Our target is an Sm domain-containing protein from Desulfurococcaceae, and our starting point is a 79-residue minibinder.

Target sequence: MEKRENQREVRLQDLDSELLNKEVEVVLKSGGVLRGRVVSTSSYWLKLELGNKYIYINKPHIVYIRPLETHMSTPRRGVSR

Starting design: MTKTEVFEKIQEKIQEYADEKDLDFTIVMAIEEDEDDKVVVFEFEFSEELAEFVKELAEEFGEDGEEFGEIFLEAFKKQ

Predicted starting complex, target first:
């Protein structure tokens, strides 16, 4: 019925503990890309820290989250660690 | 309540309403932790129905709520 929407919400919530305190790259439905450290999450928001800023992103707008730590291959960006 | 706590509560209400009405929305914004708690909106997309709800909702949270309401409505006008 509305299984697809529920699966997306649950999946984003289930990632909270794995990503907490990790430096990540967040890709948005707009195509925008944000980087920061995951400092908290809620049912509704991902909160990133970048410098002296907290960045809030509503979870349904997120396409995916990519960890940036430790020997990660990044074929599209080509940025060294 | 801090400014950030007011914003987070407003977001909960926005999401609850949007879910009930099957509305999509986008808010990507930063709040700086310096002395002014400056707010910068990166991406914003609200339907007209959701913008009207937010206008009324923000009044329930006092001065900080009205500040976020004005920020959201200005962003809505620019989208």
């Amino acid at each position: 019925m509305e299984k697809r929407e529920n699966q997306r919400e649950v999946r984003l919530q289930d990632l909270d503990s794995e990503l907490l305190n990790k430096e990540v790259e967040v890709v948005l439905k707009s195509g925008g890309v944000l980087r920061g450290r995951v400092v908290s999450t809620s049912s509704y928001w991902l909160k990133l820290e970048l410098g002296n800023k907290y960045i809030y992103i509503n979870k349904p707008h997120i396409v995916y989250i990519r960890p940036l730590e430790t020997h990660m291959s990044t074929p599209r960006r080509g940025v060294s660690r | 309540m801090t400014k950030t706590e007011v914003f987070e509560k407003i977001q909960e209400k926005i999401q609850e309403y949007a879910d009930e009405k099957d509305l999509d929305f986008t808010i990507v914004m930063a709040i700086e932790e310096d002395e002014d708690d400056k707010v910068v909106v990166f991406e914003f997309e609200f339907s007209e129905e959701l913008a009207e709800f937010v206008k009324e909702l923000a009044e329930e949270f006092g001065e900080d709520g009205e500040e976020f309401g004005e920020i959201f409505l200005e962003a809505f006008k620019k989208q």

Every structure and outcome here comes from computation, and none has been measured at the bench.

The binder lays its first strand alongside a strand of the target. Binder I27, M29 and I31 make backbone hydrogen bonds to target N58, Y56 and Y54, and E33, in the following loop, continues the pairing to target N52. The binder's first helix lies against target Y44, W45 and Y56, with E8 forming a salt bridge to target K47. Its second strand reaches target S30, I55 and H61. This design is our first running best.

## Mutant 1

The T26N/V41E substitution is predicted to enhance affinity for the target. On the binder's first strand, N26 touches and hydrogen-bonds to target H61 just as threonine did. Position 41, on the second strand, has no lasting contact either way. Elsewhere, binder E12 gains a hydrogen bond to target S42 while E32 loses its salt bridge to target K53, so the contacts offer no clear explanation. We carry both mutations forward.

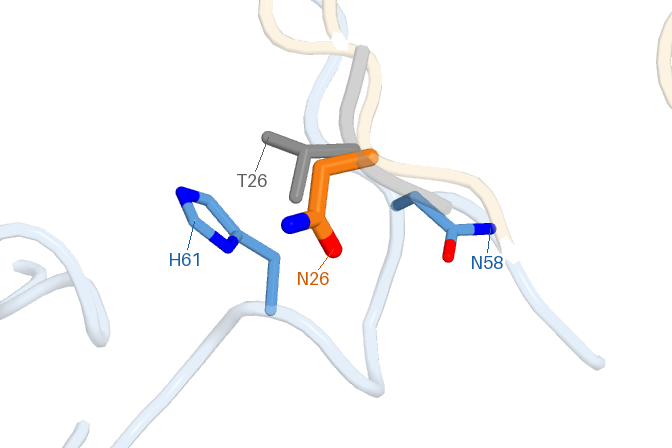
T26N beside target N58 and H61, with the old side chain gray, the new one orange and target residues blue. Throughout, dashed lines are the polar contacts of just the one model drawn; a bond that most other predictions lack is treated as absent in the text.

## Mutant 2

Versus the running best, Q11L/I31V is probably an equally good binder. In the first helix, L11 keeps glutamine's contacts with target W45 and adds Y56. The smaller V31 preserves both the backbone pairing with target Y54 and the contact with Y56. Binder M29 now meets Y56 too, but F7 loses W45 and Y56, so the changes may cancel. We keep neither mutation.

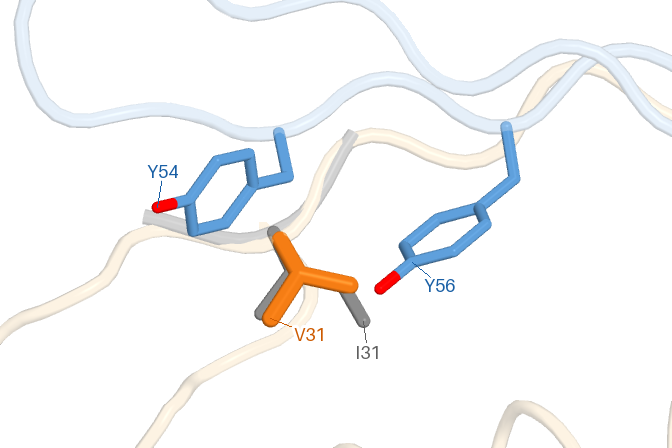
I31V with target Y54 and Y56.

## Mutant 3

E32S/E33N renders the binder less potent at binding the target, by prediction. At the end of the first strand, E32 rested against target K53, while E33 paired with the N52 backbone and both touched and hydrogen-bonded to Y54. The mutant has no reliable placement. Shorter, uncharged side chains may suit this lysine and tyrosine less well, and we discard them.

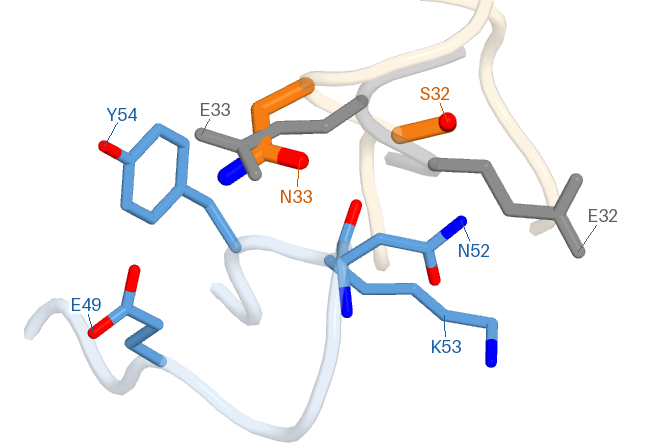
E32S and E33N with target N52, K53 and Y54.

## Mutant 4

Computationally, the binder carrying F7L/I31W/E32I binds very unfavorably compared with the running best. Binder F7 lay against target W45 and Y56, I31 against Y56, and E32 against K53. No dependable complex emerges. A bulky tryptophan could crowd the paired strands, but we cannot separate that from losing a helix aromatic and an acid. The running best stands.

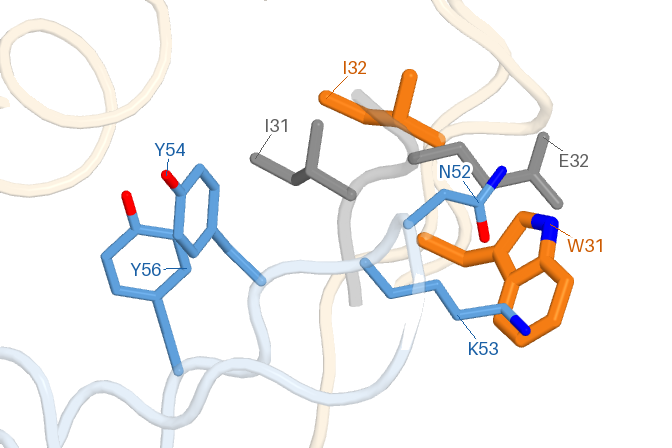
I31W and E32I, laid onto the earlier design's pose, with target K53, Y54 and Y56.

## Mutant 5

The predicted outcome of I27F/F44A is a gain in binding to the target. Binder I27 leaned on target W45. F27 instead lies against Y56, I57 and N58, keeps the backbone pairing with N58 and adds a backbone hydrogen bond to H61. The broad ring plausibly covers this strand better.

Binder position 44 has no stable target contact before or after, though shrinking it could matter indirectly. In the helix, E8 and E12 pick up target W45, while F7 lets go of W45 and Y56. Both mutations join the running best.

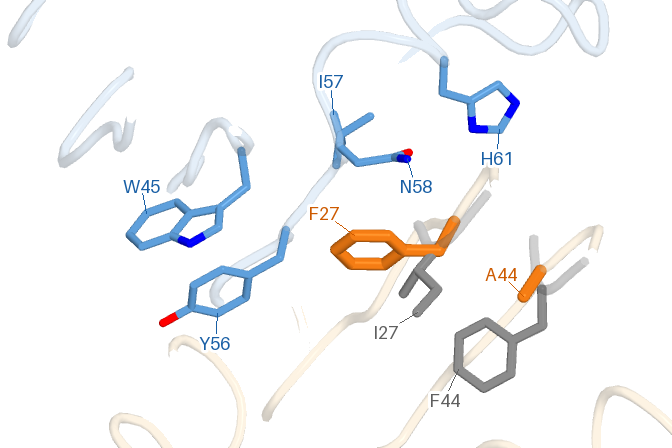
I27F and F44A with target W45, Y56, I57, N58 and H61.

## Mutant 6

The E41L/E43I substitution is expected to reduce affinity for the target sharply, and the model cannot place the binder with confidence. Neither second-strand glutamate held a persistent target contact, so lost contacts do not explain this. Replacing charges with greasy side chains may affect the binder itself. We leave both behind.

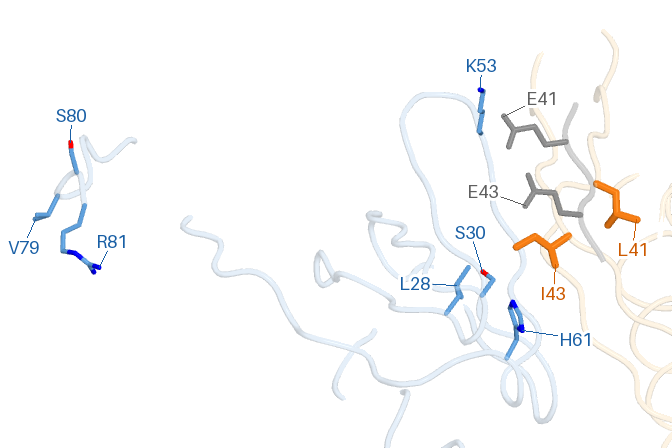
E41L and E43I with target L28, S30, K53 and H61.

## Mutant 7

Versus the running best, I31D/E43N is probably a much weaker binder, and its position on the target is uncertain. Binder I31 paired with target Y54 and lay against Y56, whereas E43 had no regular partner. Aspartate is poor at forming strands and puts charge beside aromatic rings, which makes it a plausible culprit, though an unproven one. Neither mutation stays.

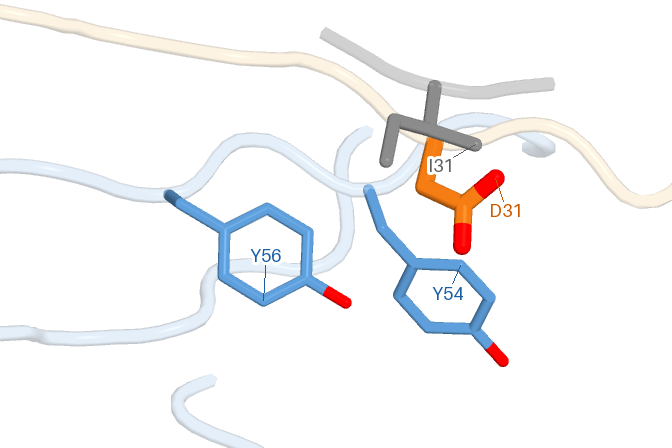
I31D with target Y54 and Y56.

## Mutant 8

D19V/F25H renders the binder far less potent in the model, with no trustworthy binding arrangement. Binder D19, in the first helix, only grazed target Y44, and F25, in the following loop, held target N58 through its backbone. Histidine could make that same bond, so the cause may lie in the binder's own packing. We set the pair aside.

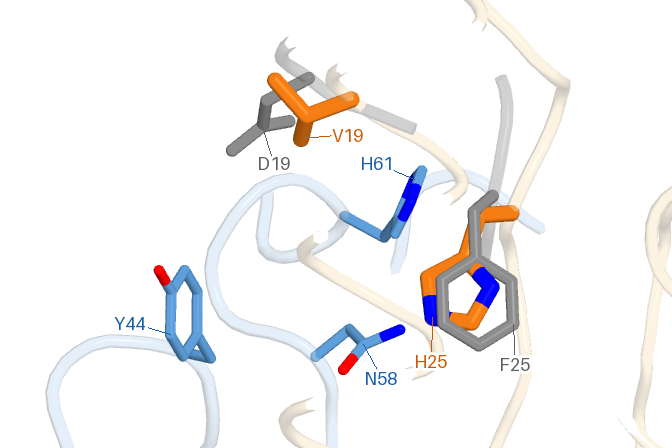
D19V and F25H with target Y44, N58 and H61.

## Mutant 9

Computationally, the binder carrying T4S/E12R/I31L/V40P binds much less favorably than the running best. Binder T4 and I31 touched target Y56, E12 engaged Y44 and W45, and V40 met K53. Now no convincing complex forms. Proline could disrupt the second strand, and arginine reverses an interface charge, but we cannot assign blame. All are dropped.

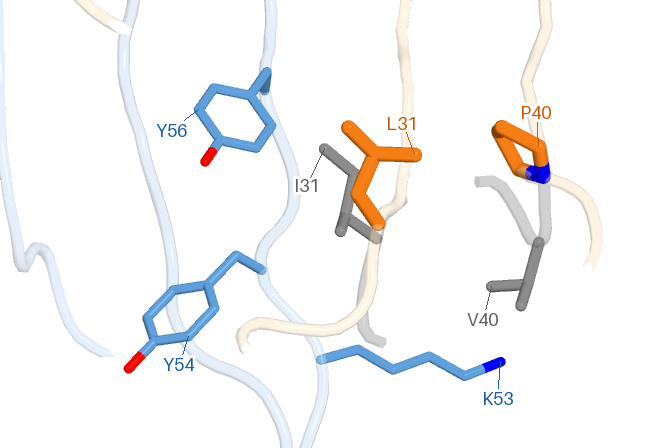
I31L and V40P with target K53, Y54 and Y56.

## Mutant 10

The computed outcome of A30H/E41Y/E43Y is a large loss of binding to the target. Binder A30, on the first strand, only brushed target Y54 and I55, and H30 now rests on I55. Y43 reaches target H61, Y41 finds no steady partner, and V40 loses target K53. Added contacts need not help, and these rings may be too bulky here. The running best is unchanged.

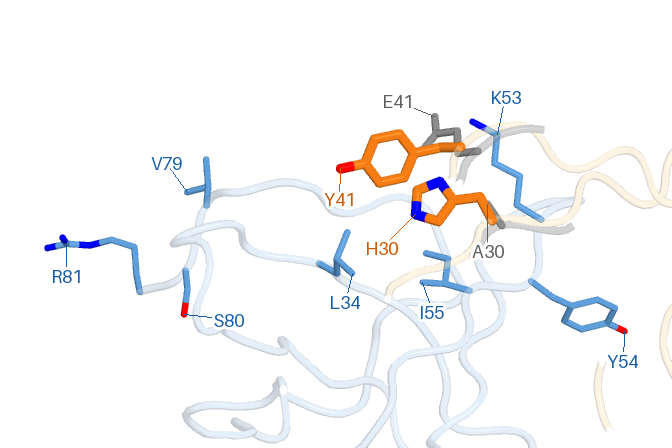
A30H and E41Y with target L34, K53, Y54 and I55.

## Mutant 11

The F25L/N26S substitution is predicted to reduce affinity for the target. Locally, little changes: binder L25 keeps the backbone bond to target N58, and S26 still touches H61. The losses appear in the helix, where T4 leaves target Y56 and E12 leaves W45. That suggests a shift in how the binder sits, and we do not adopt the pair.

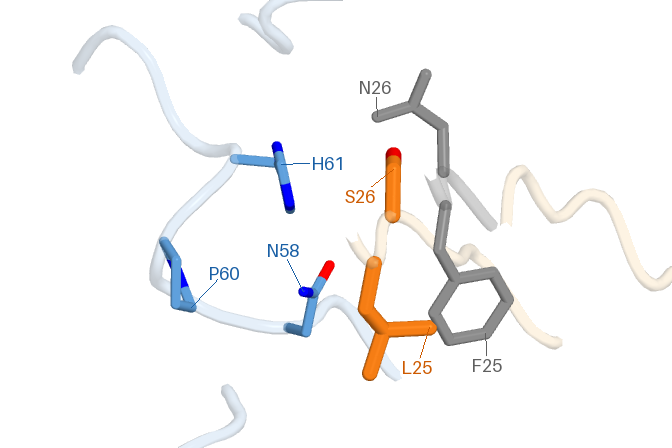
F25L and N26S with target N58, P60 and H61.

## Mutant 12

Versus the running best, M29Q/D34E is probably the weaker binder by a wide margin, with no credible pose. Binder M29, midway along the first strand, both paired with target Y56 and lay against it. D34, in the loop, scarcely reached target N52. A polar amide may cover the tyrosine less well than methionine does. We keep neither.

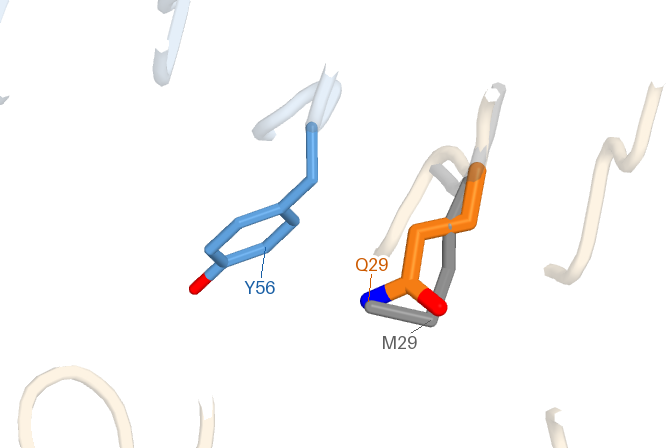
M29Q with target Y56.

## Mutant 13

M29F/E32D renders the binder less potent, according to the prediction. F29 retains methionine's contacts with target Y56, and D32 makes a salt bridge to K53, which E32 only skimmed. Yet binder T4 loses Y56. Perhaps the rigid ring fits less well than flexible methionine. The new salt bridge does not rescue the pair, and we discard it.

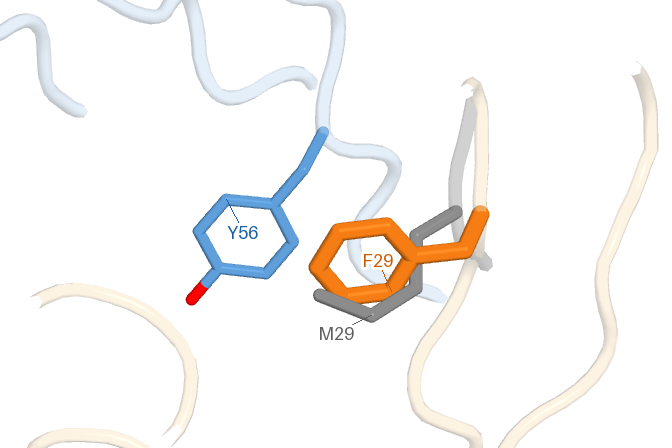
M29F with target Y56.

## Mutant 14

Computationally, the binder carrying E8D/A30V binds very unfavorably compared with the running best, and its placement is unresolved. Binder E8 lay across target W45 and Y56 and hydrogen-bonded to Y56, while A30 lightly touched Y54 and I55. Aspartate may sit awkwardly by those rings, or valine, like histidine earlier, may be too large at position 30. Neither is retained.

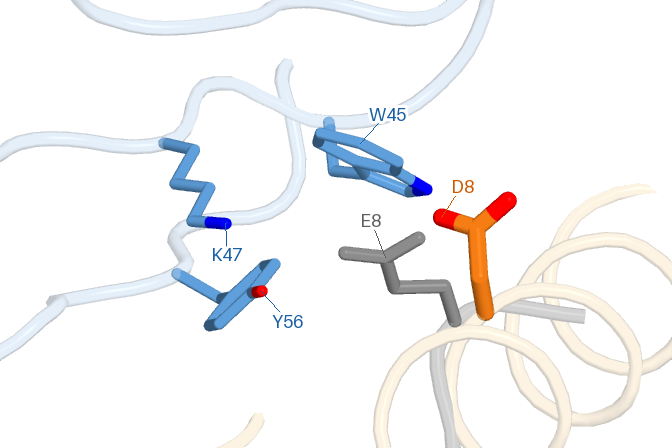
E8D, laid onto the earlier design's pose, with target W45, K47 and Y56.

## Mutant 15

The expected outcome of Q11L/E12D/E16K/F25L is a gain in binding to the target. Along the helix, L11 settles against target Y56, where glutamine only grazed W45. D12 keeps the hydrogen bond to target W45 and the contact with Y44, and adds a hydrogen bond to S42. K16 rests on Y44, which glutamate hardly reached. L25 preserves the backbone bond to target N58, although binder T4 loses Y56.

Q11L and F25L have each appeared without a gain, so the new partners or the combination probably matter. We carry all four forward.

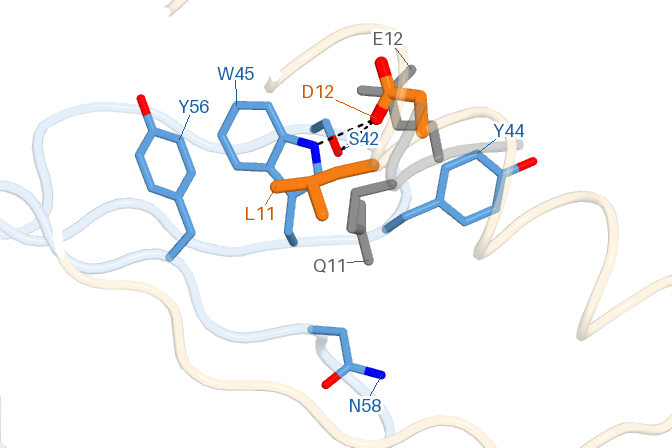
Q11L and E12D with target S42, Y44, W45 and Y56.

## Mutant 16

The E8S/L25I substitution is predicted to be neutral with respect to affinity. Binder S8 still touches target W45 but gives up glutamate's salt bridge to K47 and its contacts with Y56. I25 keeps the backbone bond to target N58, and T4 replaces L11 against Y56. So the salt bridge looks dispensable, and shortening alone is unlikely to explain mutant 14. The running best stays.

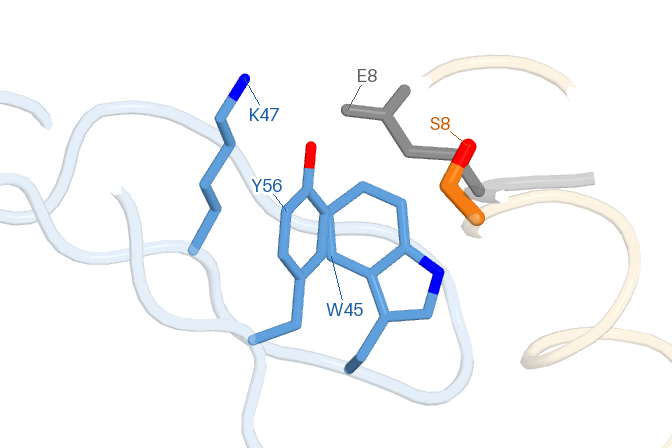
E8S with target W45, K47 and Y56.

## Mutant 17

Versus the running best, T4L/I31V/E33P is probably the stronger binder. Near the start of the helix, T4 only brushed target Y56, whereas L4 lies against both Y54 and Y56. V31 keeps the backbone pairing with Y54 but loses Y56. P33 still rests on Y54, without the backbone bond to target N52. Leucine's coverage of the tyrosines is an appealing explanation, though proline may also help by stiffening the loop. We keep all three.

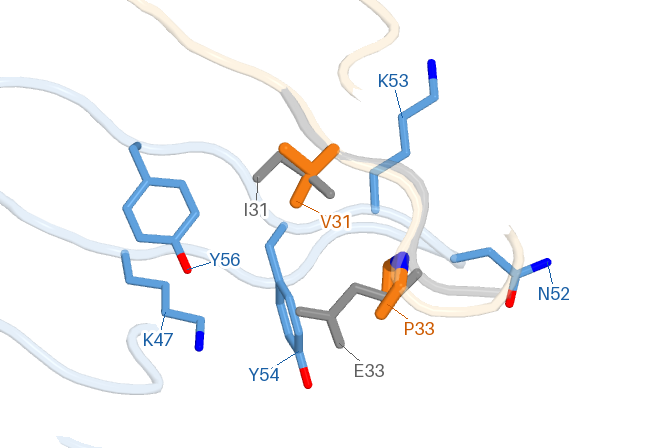
I31V and E33P with target N52, K53, Y54 and Y56.

## Where we arrive

Mutant 17 is the overall best. It combines the mutations of mutants 1, 5, 15 and 17, has a confidently modelled interface, and is predicted to bind far better than the start.

Final design: MTKLEVFEKILDKIQKYADEKDLDLNFVMAVEPDEDDKVVEFEAEFSEELAEFVKELAEEFGEDGEEFGEIFLEAFKKQ

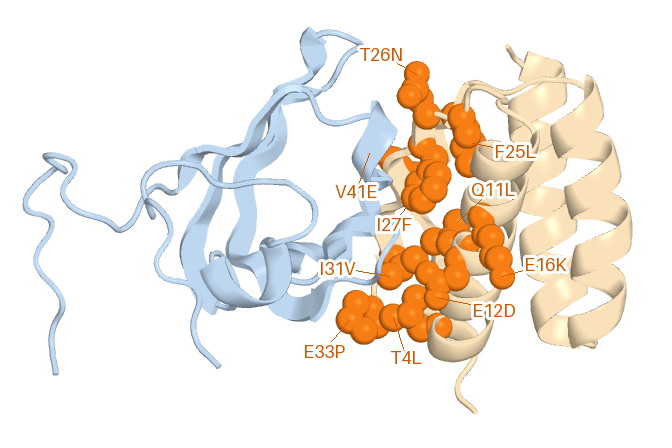
The whole final complex, with the target pale blue, the binder pale orange and side chains that differ from the start as orange spheres.

So what does this target want? Mutations always came in groups, so our lessons about individual positions are inferences. The predictions favor a strand paired with target Y54 through N58, with an aromatic ring at binder position 27, methionine at 29 and a modest, β-branched isoleucine or valine at 31. Asparagine at 26 sits by target H61, and proline is accepted at 33.

They also favor a helix that covers the target's aromatics: leucines at binder positions 4 and 11 against Y56, with L4 also reaching Y54, aspartate at 12 bonding to S42 and W45, and lysine at 16 along Y44. Binder position 8 accepts glutamate or serine, and 25 accepts phenylalanine, leucine or isoleucine.

The predictions disfavor mutants that enlarge binder A30, put tryptophan, aspartate or leucine at 31, or place proline in the second strand. Every mutant replacing E32 or E43 also fares worse, even though their contacts are light or unsteady. Above all, the predictions favor preserving the strand pairing while fitting side chains closely around the target's tyrosines and tryptophan.